# Side-chain chemistry at a binder interface with a Phytophthora Pol polyprotein

Near the end of one target helix sits a glutamate that the starting binder approaches from both of its own helices, with leucines, a lysine and a serine. The target is the retrovirus-related Pol polyprotein from transposon TNT 1-94 of Phytophthora, possibly a single domain of it, and the binder is a 72-residue miniprotein.

Target sequence: MLEEQFNRNTHKNRLLVTKKLHNFKMKSGTRFAVHVDQLKEIVLQMETTGDPLDETRQLVLLLGSLTDEYRMISTVLEDKPNMTLAYAIQALSGVDASDESSSAQQKAFVAKKT

Starting binder: NEEIKFIKQQIKNVKRDIKRFEKFAKELKRKLRKKGNKSESLRRLIKLTKKEIKRHKKYKKKLKKILKELEQ

Predicted complex (target, then binder):
């Protein structure tokens, strides 16, 4: 009965991976690098289940999953000719690096600047 | 039944995601119209987003079929 148990485990894994794919949304306060790692994990798992995600699909999933914090950068990227997944990740990561260095310690100071 | 609860919750999650991608497609279309329909990048993203919505809808149909079988 190993084949039946293997088939049952494969079906469960496919449902779990597909669940992750269809719930791929950036949570508020999550670092962008962590969000990209979650996408990469989903990509590997989809490939393992026989449904590989090409880079153009990954791009749509990424851009459609971002929080409003990234709207300005996303708007520029969405209109960019010949935009690639790698370029989008690099550009969006630049926002995360800047936010990480200032965000946690300066939120109170930013509120005062108005 | 726990299986029924799980499938119902996944159907709710997929419906929410479909709405999110439909909103994303509408915003891309609005941005394209602001560019006078001259952005190949926006046209490409709209097309790809519509394909993703179709995939999510197919997955929802599969979940509804499973639910129907579990409930008789």
């Amino acid at each position: 009965m190993l084949e039946e148990q293997f088939n049952r485990n494969t079906h469960k894994n496919r449902l779990l991976v597909t669940k992750k794919l269809h719930n791929f949304k950036m949570k508020s306060g999550t670092r962008f690098a962590v969000h990209v790692d979650q996408l990469k994990e989903i990509v590997l798992q989809m490939e393992t289940t026989g449904d590989p995600l090409d880079e153009t699909r990954q791009l749509v999933l990424l851009l459609g999953s971002l929080t409003d914090e990234y709207r300005m950068i996303s708007t520029v990227l969405e209109d960019k000719p010949n935009m690639t997944l790698a370029y989008a990740i690099q550009a969006l990561s630049g926002v995360d690096a800047s936010d990480e260095s200032s965000s946690a310690q300066q939120k109170a100071f930013v509120a005062k600047k108005t | 039944n726990e299986e029924i609860k799980f499938i119902k919750q996944q159907i709710k999650n997929v419906k929410r995601d479909i709405k999110r991608f439909e909103k994303f497609a509408k915003e891309l279309k609005r941005k394209l119209r602001k560019k006078g329909n001259k952005s190949e990048s926006l046209r490409r993203l709209i097309k790809l987003t519509k394909k993703e919505i179709k995939r999510h809808k197919k997955y929802k149909k599969k979940l509804k079929k499973i639910l129907k079988e579990l409930e008789q």

The glutamate, Glu78, forms an acidic corner with Asp79. The site continues across the target's hydrophobic Val60, Leu61 and Leu63 to a helix bearing Thr18, Lys19, His22 and Asn23. All structures and binding effects here are computed, and however plausible, none has been measured. Each candidate carries mutations in the binder and is compared with the baseline, the best design up to that point.

## The acidic corner at Glu78 and Asp79

Engineered into the starting design, the Phe24Tyr mutation is predicted to tighten binding. On the binder's first helix, Phe24 lies against target Leu63 and Gly64. Tyrosine keeps those contacts and also reaches Glu78, touching it and forming a hydrogen bond. The ring seems suited to this boundary between nonpolar surface and acid, where its hydroxyl finds an acceptor. This candidate becomes the baseline.

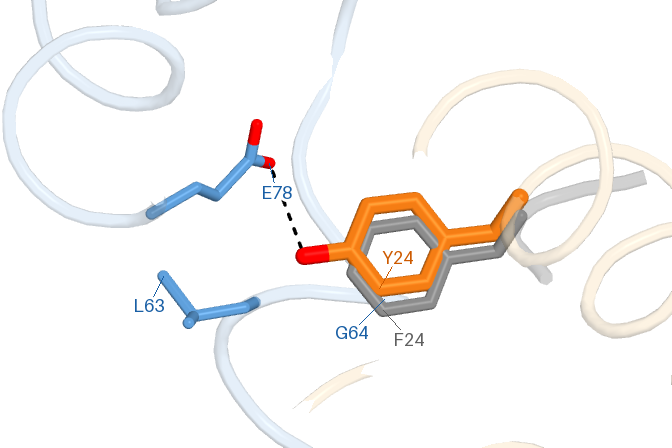
Phe24Tyr beside target Leu63, Gly64 and Glu78, with the old side chain gray, the new one orange and target residues blue. Dashes in these pictures mark polar contacts in a single prediction; the text goes by what most predictions agree on, which may be fewer bonds.

If Lys31Arg were made, binding would probably be compromised. Lys31, further along the first helix, hydrogen-bonds to target Thr75 and forms a salt bridge with Glu78. Arginine keeps the bridge, adds another to Asp79 and bonds to the Thr75 backbone, while binder Ser39 loses its hydrogen bond to Asp79. These contacts do not readily explain the setback, and lysine stays.

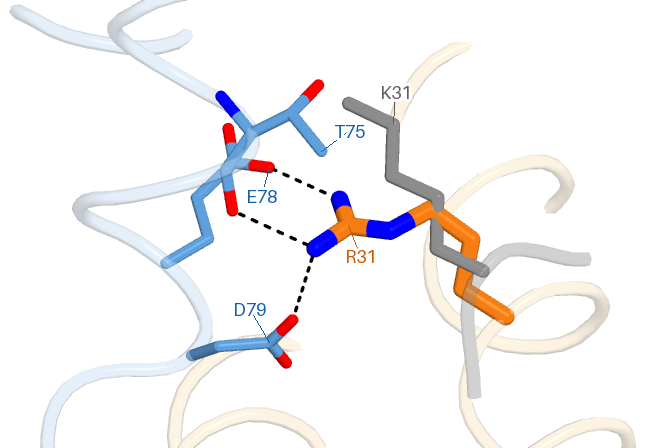
Lys31Arg with target Thr75, Glu78 and Asp79.

The outcome of Phe6Pro + Leu28Lys is a large predicted destabilization of the complex. Both sites are on the first helix. Pro6 gives up the phenylalanine's contact with target Lys19, and Lys28 adds a salt bridge where leucine simply rested against Glu78. Binder Tyr24 no longer lies against Gly64 or Glu78. Proline, lacking a backbone amide hydrogen, may disturb the helix, or lysine may unsettle the packing around Tyr24. The effects cannot be separated, and both mutations are dropped.

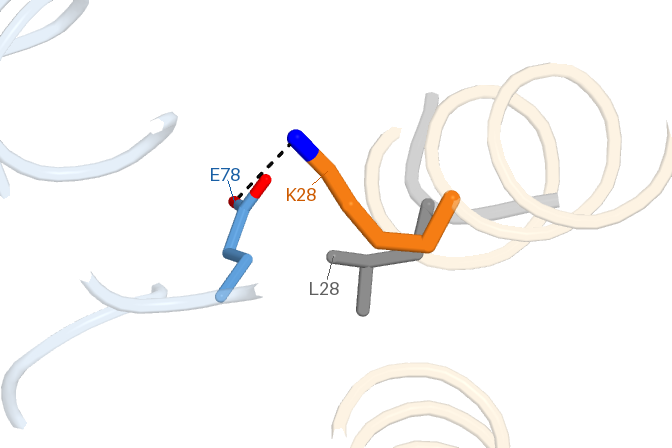
Leu28Lys with target Glu78.

Introduced into the binder, Leu42Ile gives a predicted affinity that is conserved. Leu42, early in the second helix, contacts target Glu78, and isoleucine touches Asp79 as well. Moving a branch within a nonpolar side chain apparently matters little here, and the baseline stands.

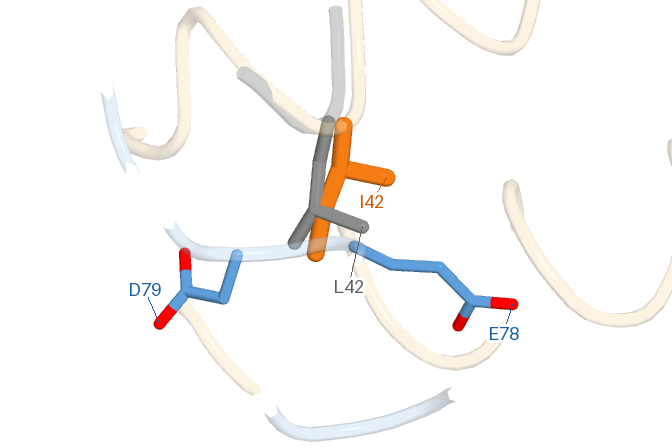
Leu42Ile with target Glu78 and Asp79.

Built into the baseline, Ser39Arg + Leu42Arg is predicted to loosen binding severely. Ser39, in the binder's connecting loop, hydrogen-bonds to target Asp79, and Leu42 meets Glu78. Arginines might seem natural partners for these acids, but the modelled complex is too uncertain to assign them contacts. Crowding or repulsion near binder Lys31 and Lys35 is a possible cause, though neither mutation can be singled out. The pair is discarded.

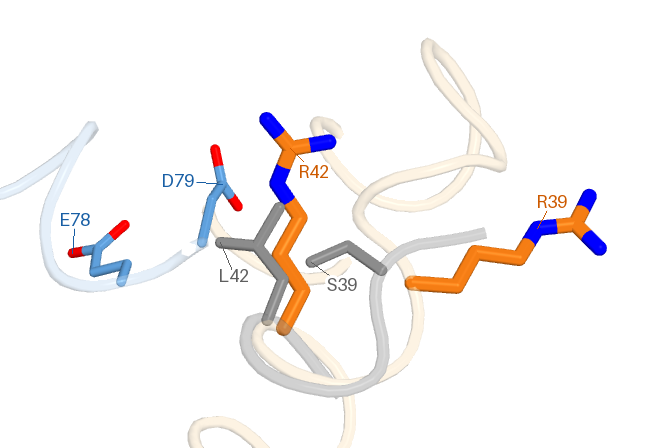
Ser39Arg + Leu42Arg with target Glu78 and Asp79.

If Leu42His were made, binding would probably be unaffected. Like isoleucine, histidine extends the leucine's contact from target Glu78 to Asp79, suggesting that a polar ring also fits. Binder Ser39 loses its bond to Asp79 without evident cost, so that loss alone is a poor explanation for the Lys31Arg result. Leucine remains in the baseline.

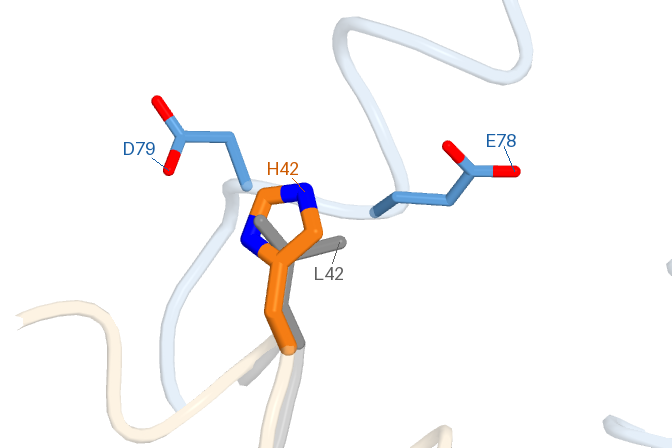
Leu42His with target Glu78 and Asp79.

## The Asn23 edge and the start of the binder's second helix

The outcome of Asn13Asp is a predicted stabilization of the complex. On the first helix, Asn13 only grazes target Asn23, whereas aspartate settles against it. Binder Phe6, Gln10 and Asp17 also gain contacts with target Leu16, the Leu15 backbone and His22, respectively. The benefit may therefore come from how this stretch of helix sits, more than from any bond made by the aspartate. The mutation is carried forward.

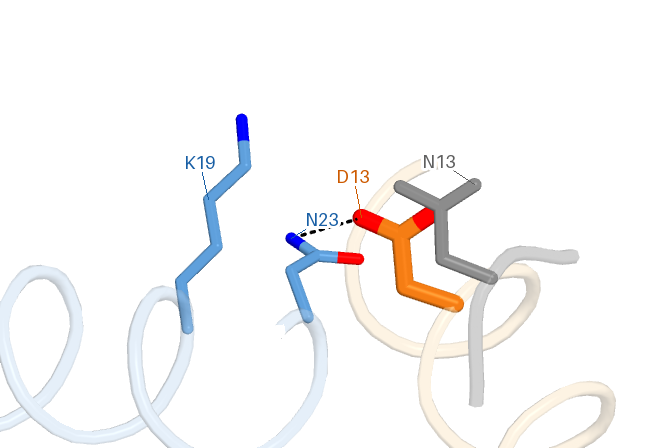
Asn13Asp with target Lys19 and Asn23.

Introduced into the binder, Ser41Gly gives a predicted affinity that is improved. Ser41, near the start of the second helix, touches target Asp79 and hydrogen-bonds to the backbones of Glu78 and Lys80. Glycine only skims this region, but binder Asp17 gains a hydrogen bond to His22, Phe21 reaches Val60 and Lys35 meets Asp79. Removing the side chain may let the binder seat better overall. Gly41 joins the baseline.

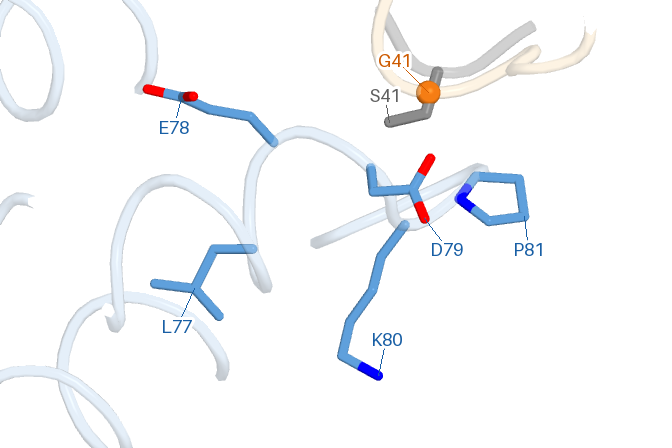
Ser41Gly with target Leu77, Glu78, Asp79, Lys80 and Pro81.

Engineered into this baseline, Asp13Gly is predicted to preserve binding. By now Asp13 forms a salt bridge with target Lys19 and a hydrogen bond with Asn23, while glycine merely brushes His22 and Asn23. Those bonds thus appear dispensable, perhaps because water competes for them at the interface edge. Aspartate is retained.

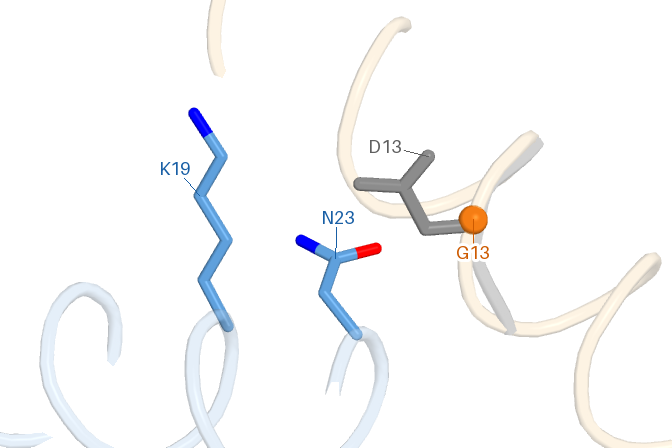
Asp13Gly with target Lys19 and Asn23.

If Leu42Tyr + Leu63Tyr were made, binding would probably be improved. Tyr42 keeps the leucine's contact and backbone hydrogen bond with target Glu78, and adds contact with Asp79 and a hydrogen bond to the Thr75 backbone. Far along the second helix, binder Leu63 hardly reaches target Leu15, whereas Tyr63 lies against Leu15 and His22 and hydrogen-bonds to Thr18 and His22. Each tyrosine plausibly combines a broad surface with a well-placed hydroxyl, but neither can be credited alone. Both enter the baseline.

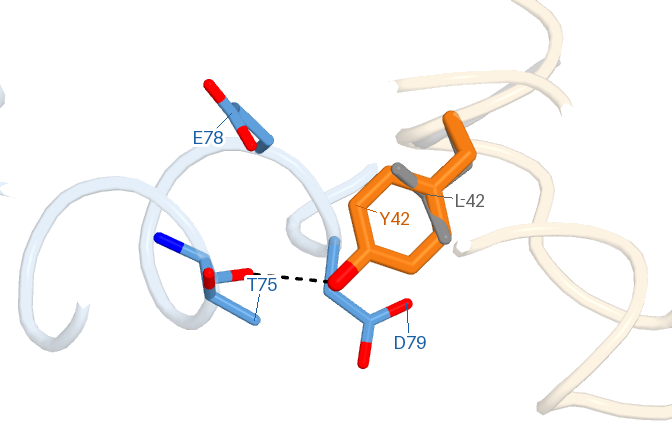
Leu42Tyr with target Thr75, Glu78 and Asp79.

## The His22 face and the periphery

The outcome of Tyr59Glu is a complex of essentially unchanged predicted stability. On the second helix, Tyr59 contacts target Leu21, His22 and Asp51 and hydrogen-bonds to Asp51 and Arg57. Glutamate keeps only a faint contact with His22. Binder Glu52 gains contacts with Arg57 and Leu61, which may compensate, but the tolerance is not fully explained. The baseline keeps tyrosine.

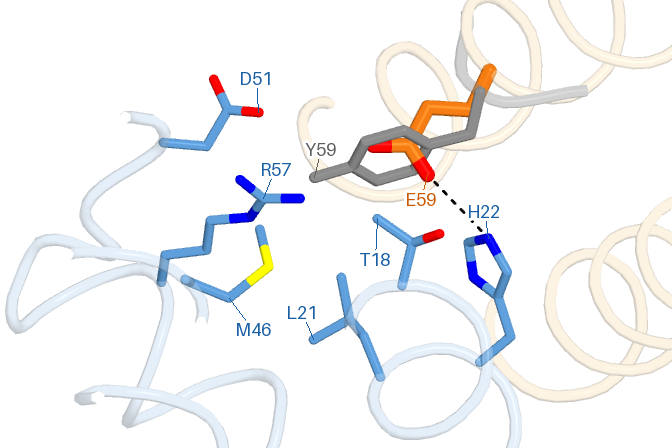
Tyr59Glu with target Thr18, Leu21, His22, Met46, Asp51 and Arg57.

Introduced into the binder, Gln10Glu gives a predicted affinity that is maintained. Gln10, on the first helix, touches target Lys19 and hydrogen-bonds to Thr18 and the Leu15 backbone. Glutamate keeps the Thr18 bond, shifts the backbone bond to Lys19 and also touches Leu15 and His22. It forms no salt bridge with Lys19, and amide and acid seem to serve equally. Glutamine stays.

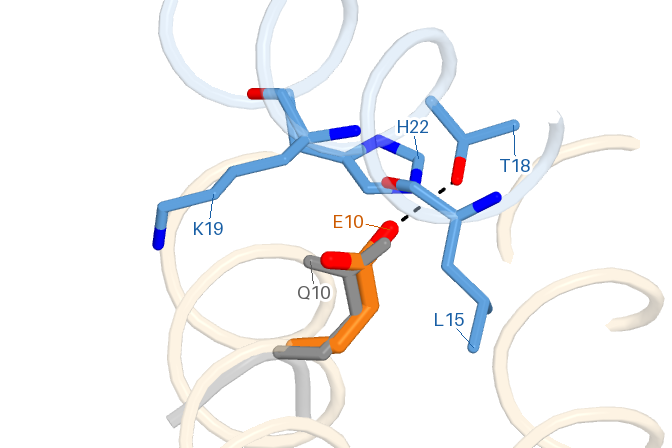
Gln10Glu with target Leu15, Thr18, Lys19 and His22.

Built into the baseline, Glu27Arg is predicted to leave binding intact. Glu27, on the first helix, forms a salt bridge with target Arg71 in the starting design but scarcely meets it in this baseline. Arginine makes no lasting target contact. The position is probably too loosely engaged for charge reversal to matter, and the mutation is not adopted.

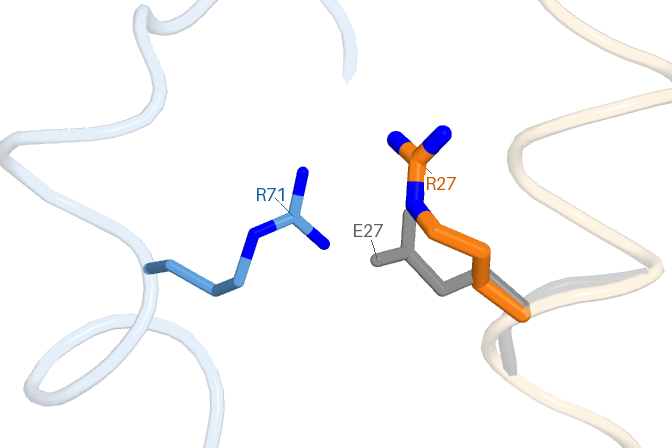
Glu27Arg with target Arg71.

If Asp13Ser were made, binding would probably be unaltered. Serine gives up the salt bridge to target Lys19 and the hydrogen bond to Asn23, coming only lightly against His22 and Asn23. As with glycine, this argues that the earlier predicted gain over asparagine does not require a negative charge. Asp13 remains.

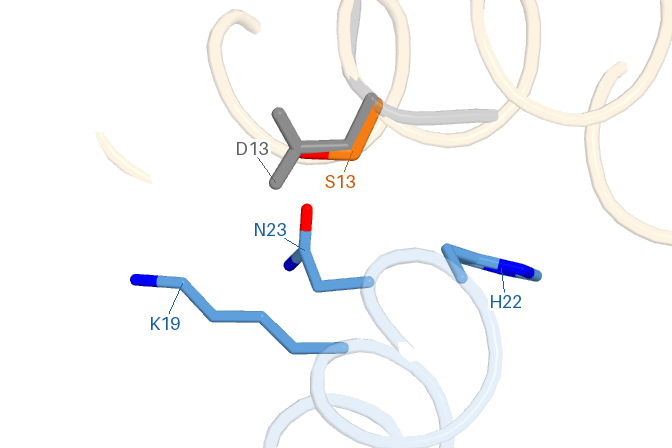
Asp13Ser with target Lys19, His22 and Asn23.

The outcome of Ile66Leu is no appreciable change in the predicted stability of the complex. Late in the second helix, Ile66 has a marginal contact with target Leu15, and leucine has no consistent partner. The position seems to lie at the limit of the interface, and isoleucine is kept.

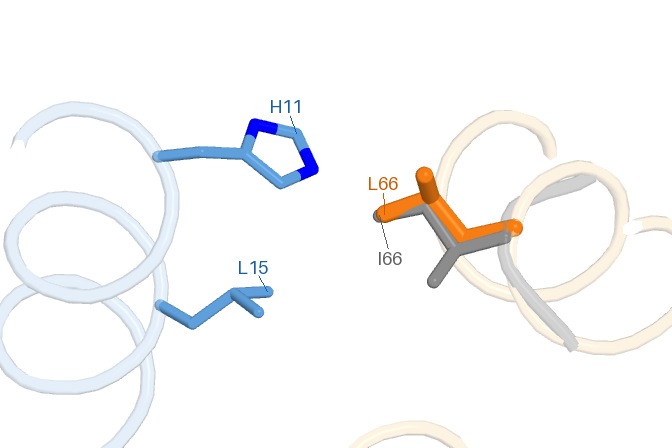
Ile66Leu with target His11 and Leu15.

Introduced together, Phe6Ala + Asp17Asn give a predicted affinity that is conserved. Alanine abandons the phenylalanine's contacts with target Leu15, Leu16 and Lys19, while Asn17, also on the first helix, rests against His22 as aspartate did. Unless the mutations offset each other, the ring is expendable. This suggests that the Phe6Pro + Leu28Lys result stems from proline or lysine more than from the missing ring. The baseline is unchanged.

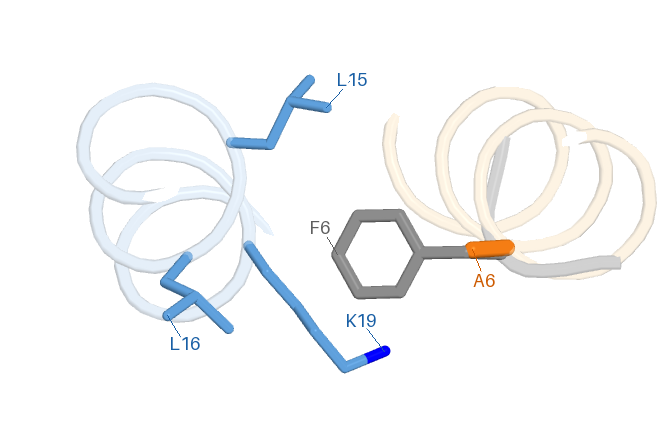
Phe6Ala with target Leu15, Leu16 and Lys19.

## The hydrophobic patch around Val60

Engineered into the baseline, Lys31Ile + Leu45Phe is predicted to preserve binding. Isoleucine gives up the lysine's hydrogen bond to target Thr75 and salt bridge with Glu78. On the second helix, Phe45 keeps the leucine's contacts with target Leu63 and Glu78 and spreads onto Leu59 and Val60. Added nonpolar contact may balance the lost polar bonds, or both changes may be neutral. Neither is carried forward.

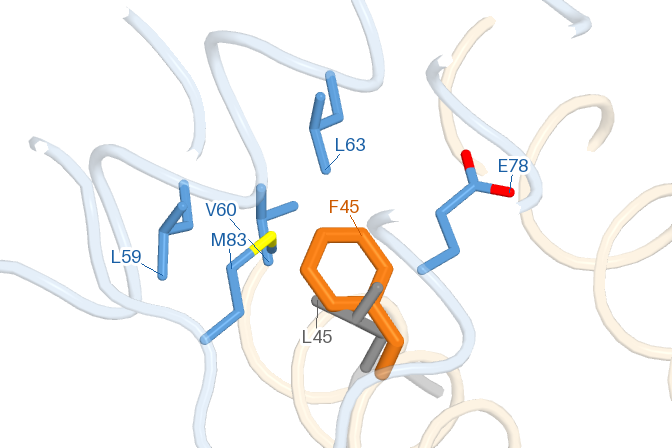
Leu45Phe with target Leu59, Val60, Leu63, Glu78 and Met83.

If Arg44Met were made, binding would probably be much the same. From the second helix, Arg44 hydrogen-bonds to the backbone of Met83 in a target loop. Methionine cannot donate that bond and finds no stable partner, and binder Leu45 and Thr49 lose contact with target Leu63 and Val60. The loop bond seems to contribute little, although arginine stays.

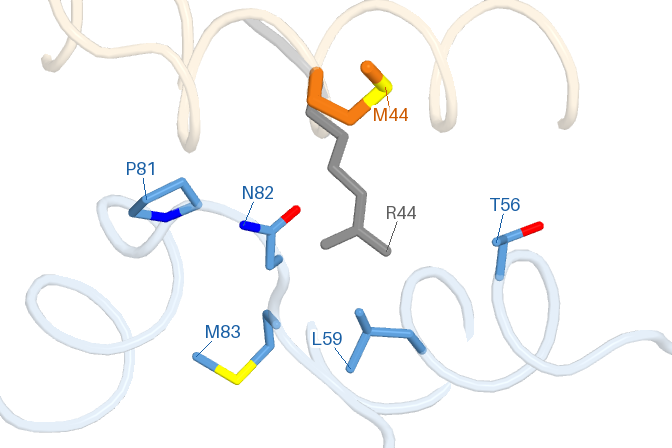
Arg44Met with target Thr56, Leu59, Pro81, Asn82 and Met83.

The outcome of Leu48Phe is a complex predicted to be about as stable as before. Leucine and phenylalanine both lie against target Thr56 and Val60 from the second helix, and binder Leu45 gains a contact with Leu59. The patch apparently accommodates the larger ring without rewarding it, so leucine is retained.

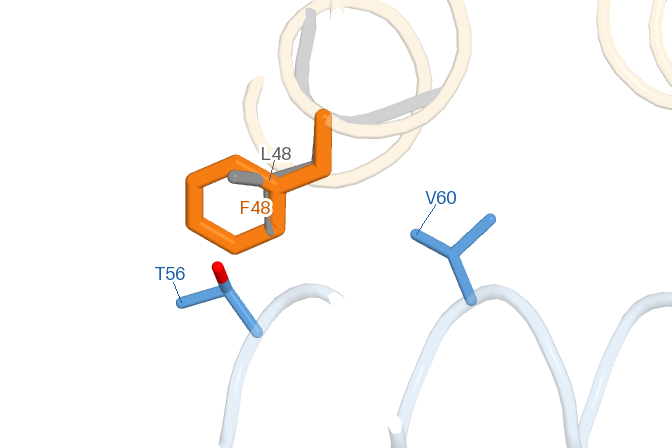
Leu48Phe with target Thr56 and Val60.

## The interface as a whole

The best design carries Asn13Asp + Phe24Tyr + Ser41Gly + Leu42Tyr + Leu63Tyr. It is predicted to bind far better than the starting design, and its interface is modelled with confidence.

Final binder: NEEIKFIKQQIKDVKRDIKRFEKYAKELKRKLRKKGNKSEGYRRLIKLTKKEIKRHKKYKKKYKKILKELEQ

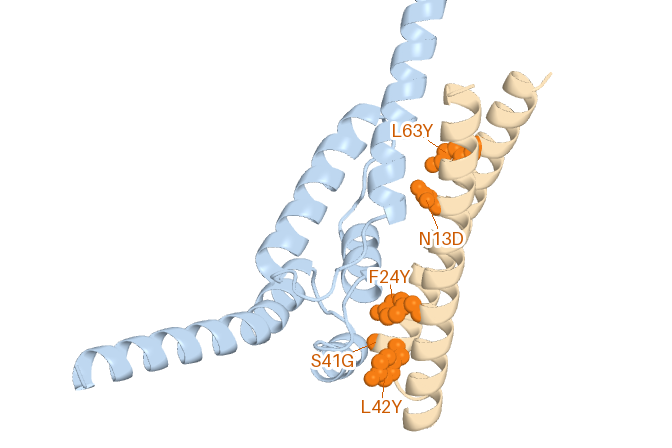
The final complex, with the target pale blue, the binder pale orange and side chains that differ from the start as orange spheres.

The predictions favor a binder that covers the target's nonpolar middle and meets the polar groups on either side with tyrosines. Binder Phe21, Leu45 and Leu48 cover the patch around target Val60, Leu61 and Leu63, where larger side chains at 45 and 48 bring no evident gain. Tyrosine at binder position 24, bonded to Glu78, has the most direct support. Tyrosines at 42 and 63, facing the acidic corner and His22, are favored as a pair, and glycine is preferred to serine at 41.

Aspartate is favored over asparagine at binder position 13, although glycine and serine serve as well in later baselines. Positions 6, 10, 17, 27, 44, 59 and 66 tolerate the substitutions tried, apart from the candidate containing proline, so a visible contact is not necessarily a needed one.

The predictions disfavor arginine at 31, paired arginines at 39 and 42, and proline at 6 combined with lysine at 28. Every candidate that places a new basic side chain at Glu78 and Asp79 fares worse, even when it gains salt bridges. At this corner the models favor keeping binder Lys31 and Lys35 and adding neutral rings that can hydrogen-bond.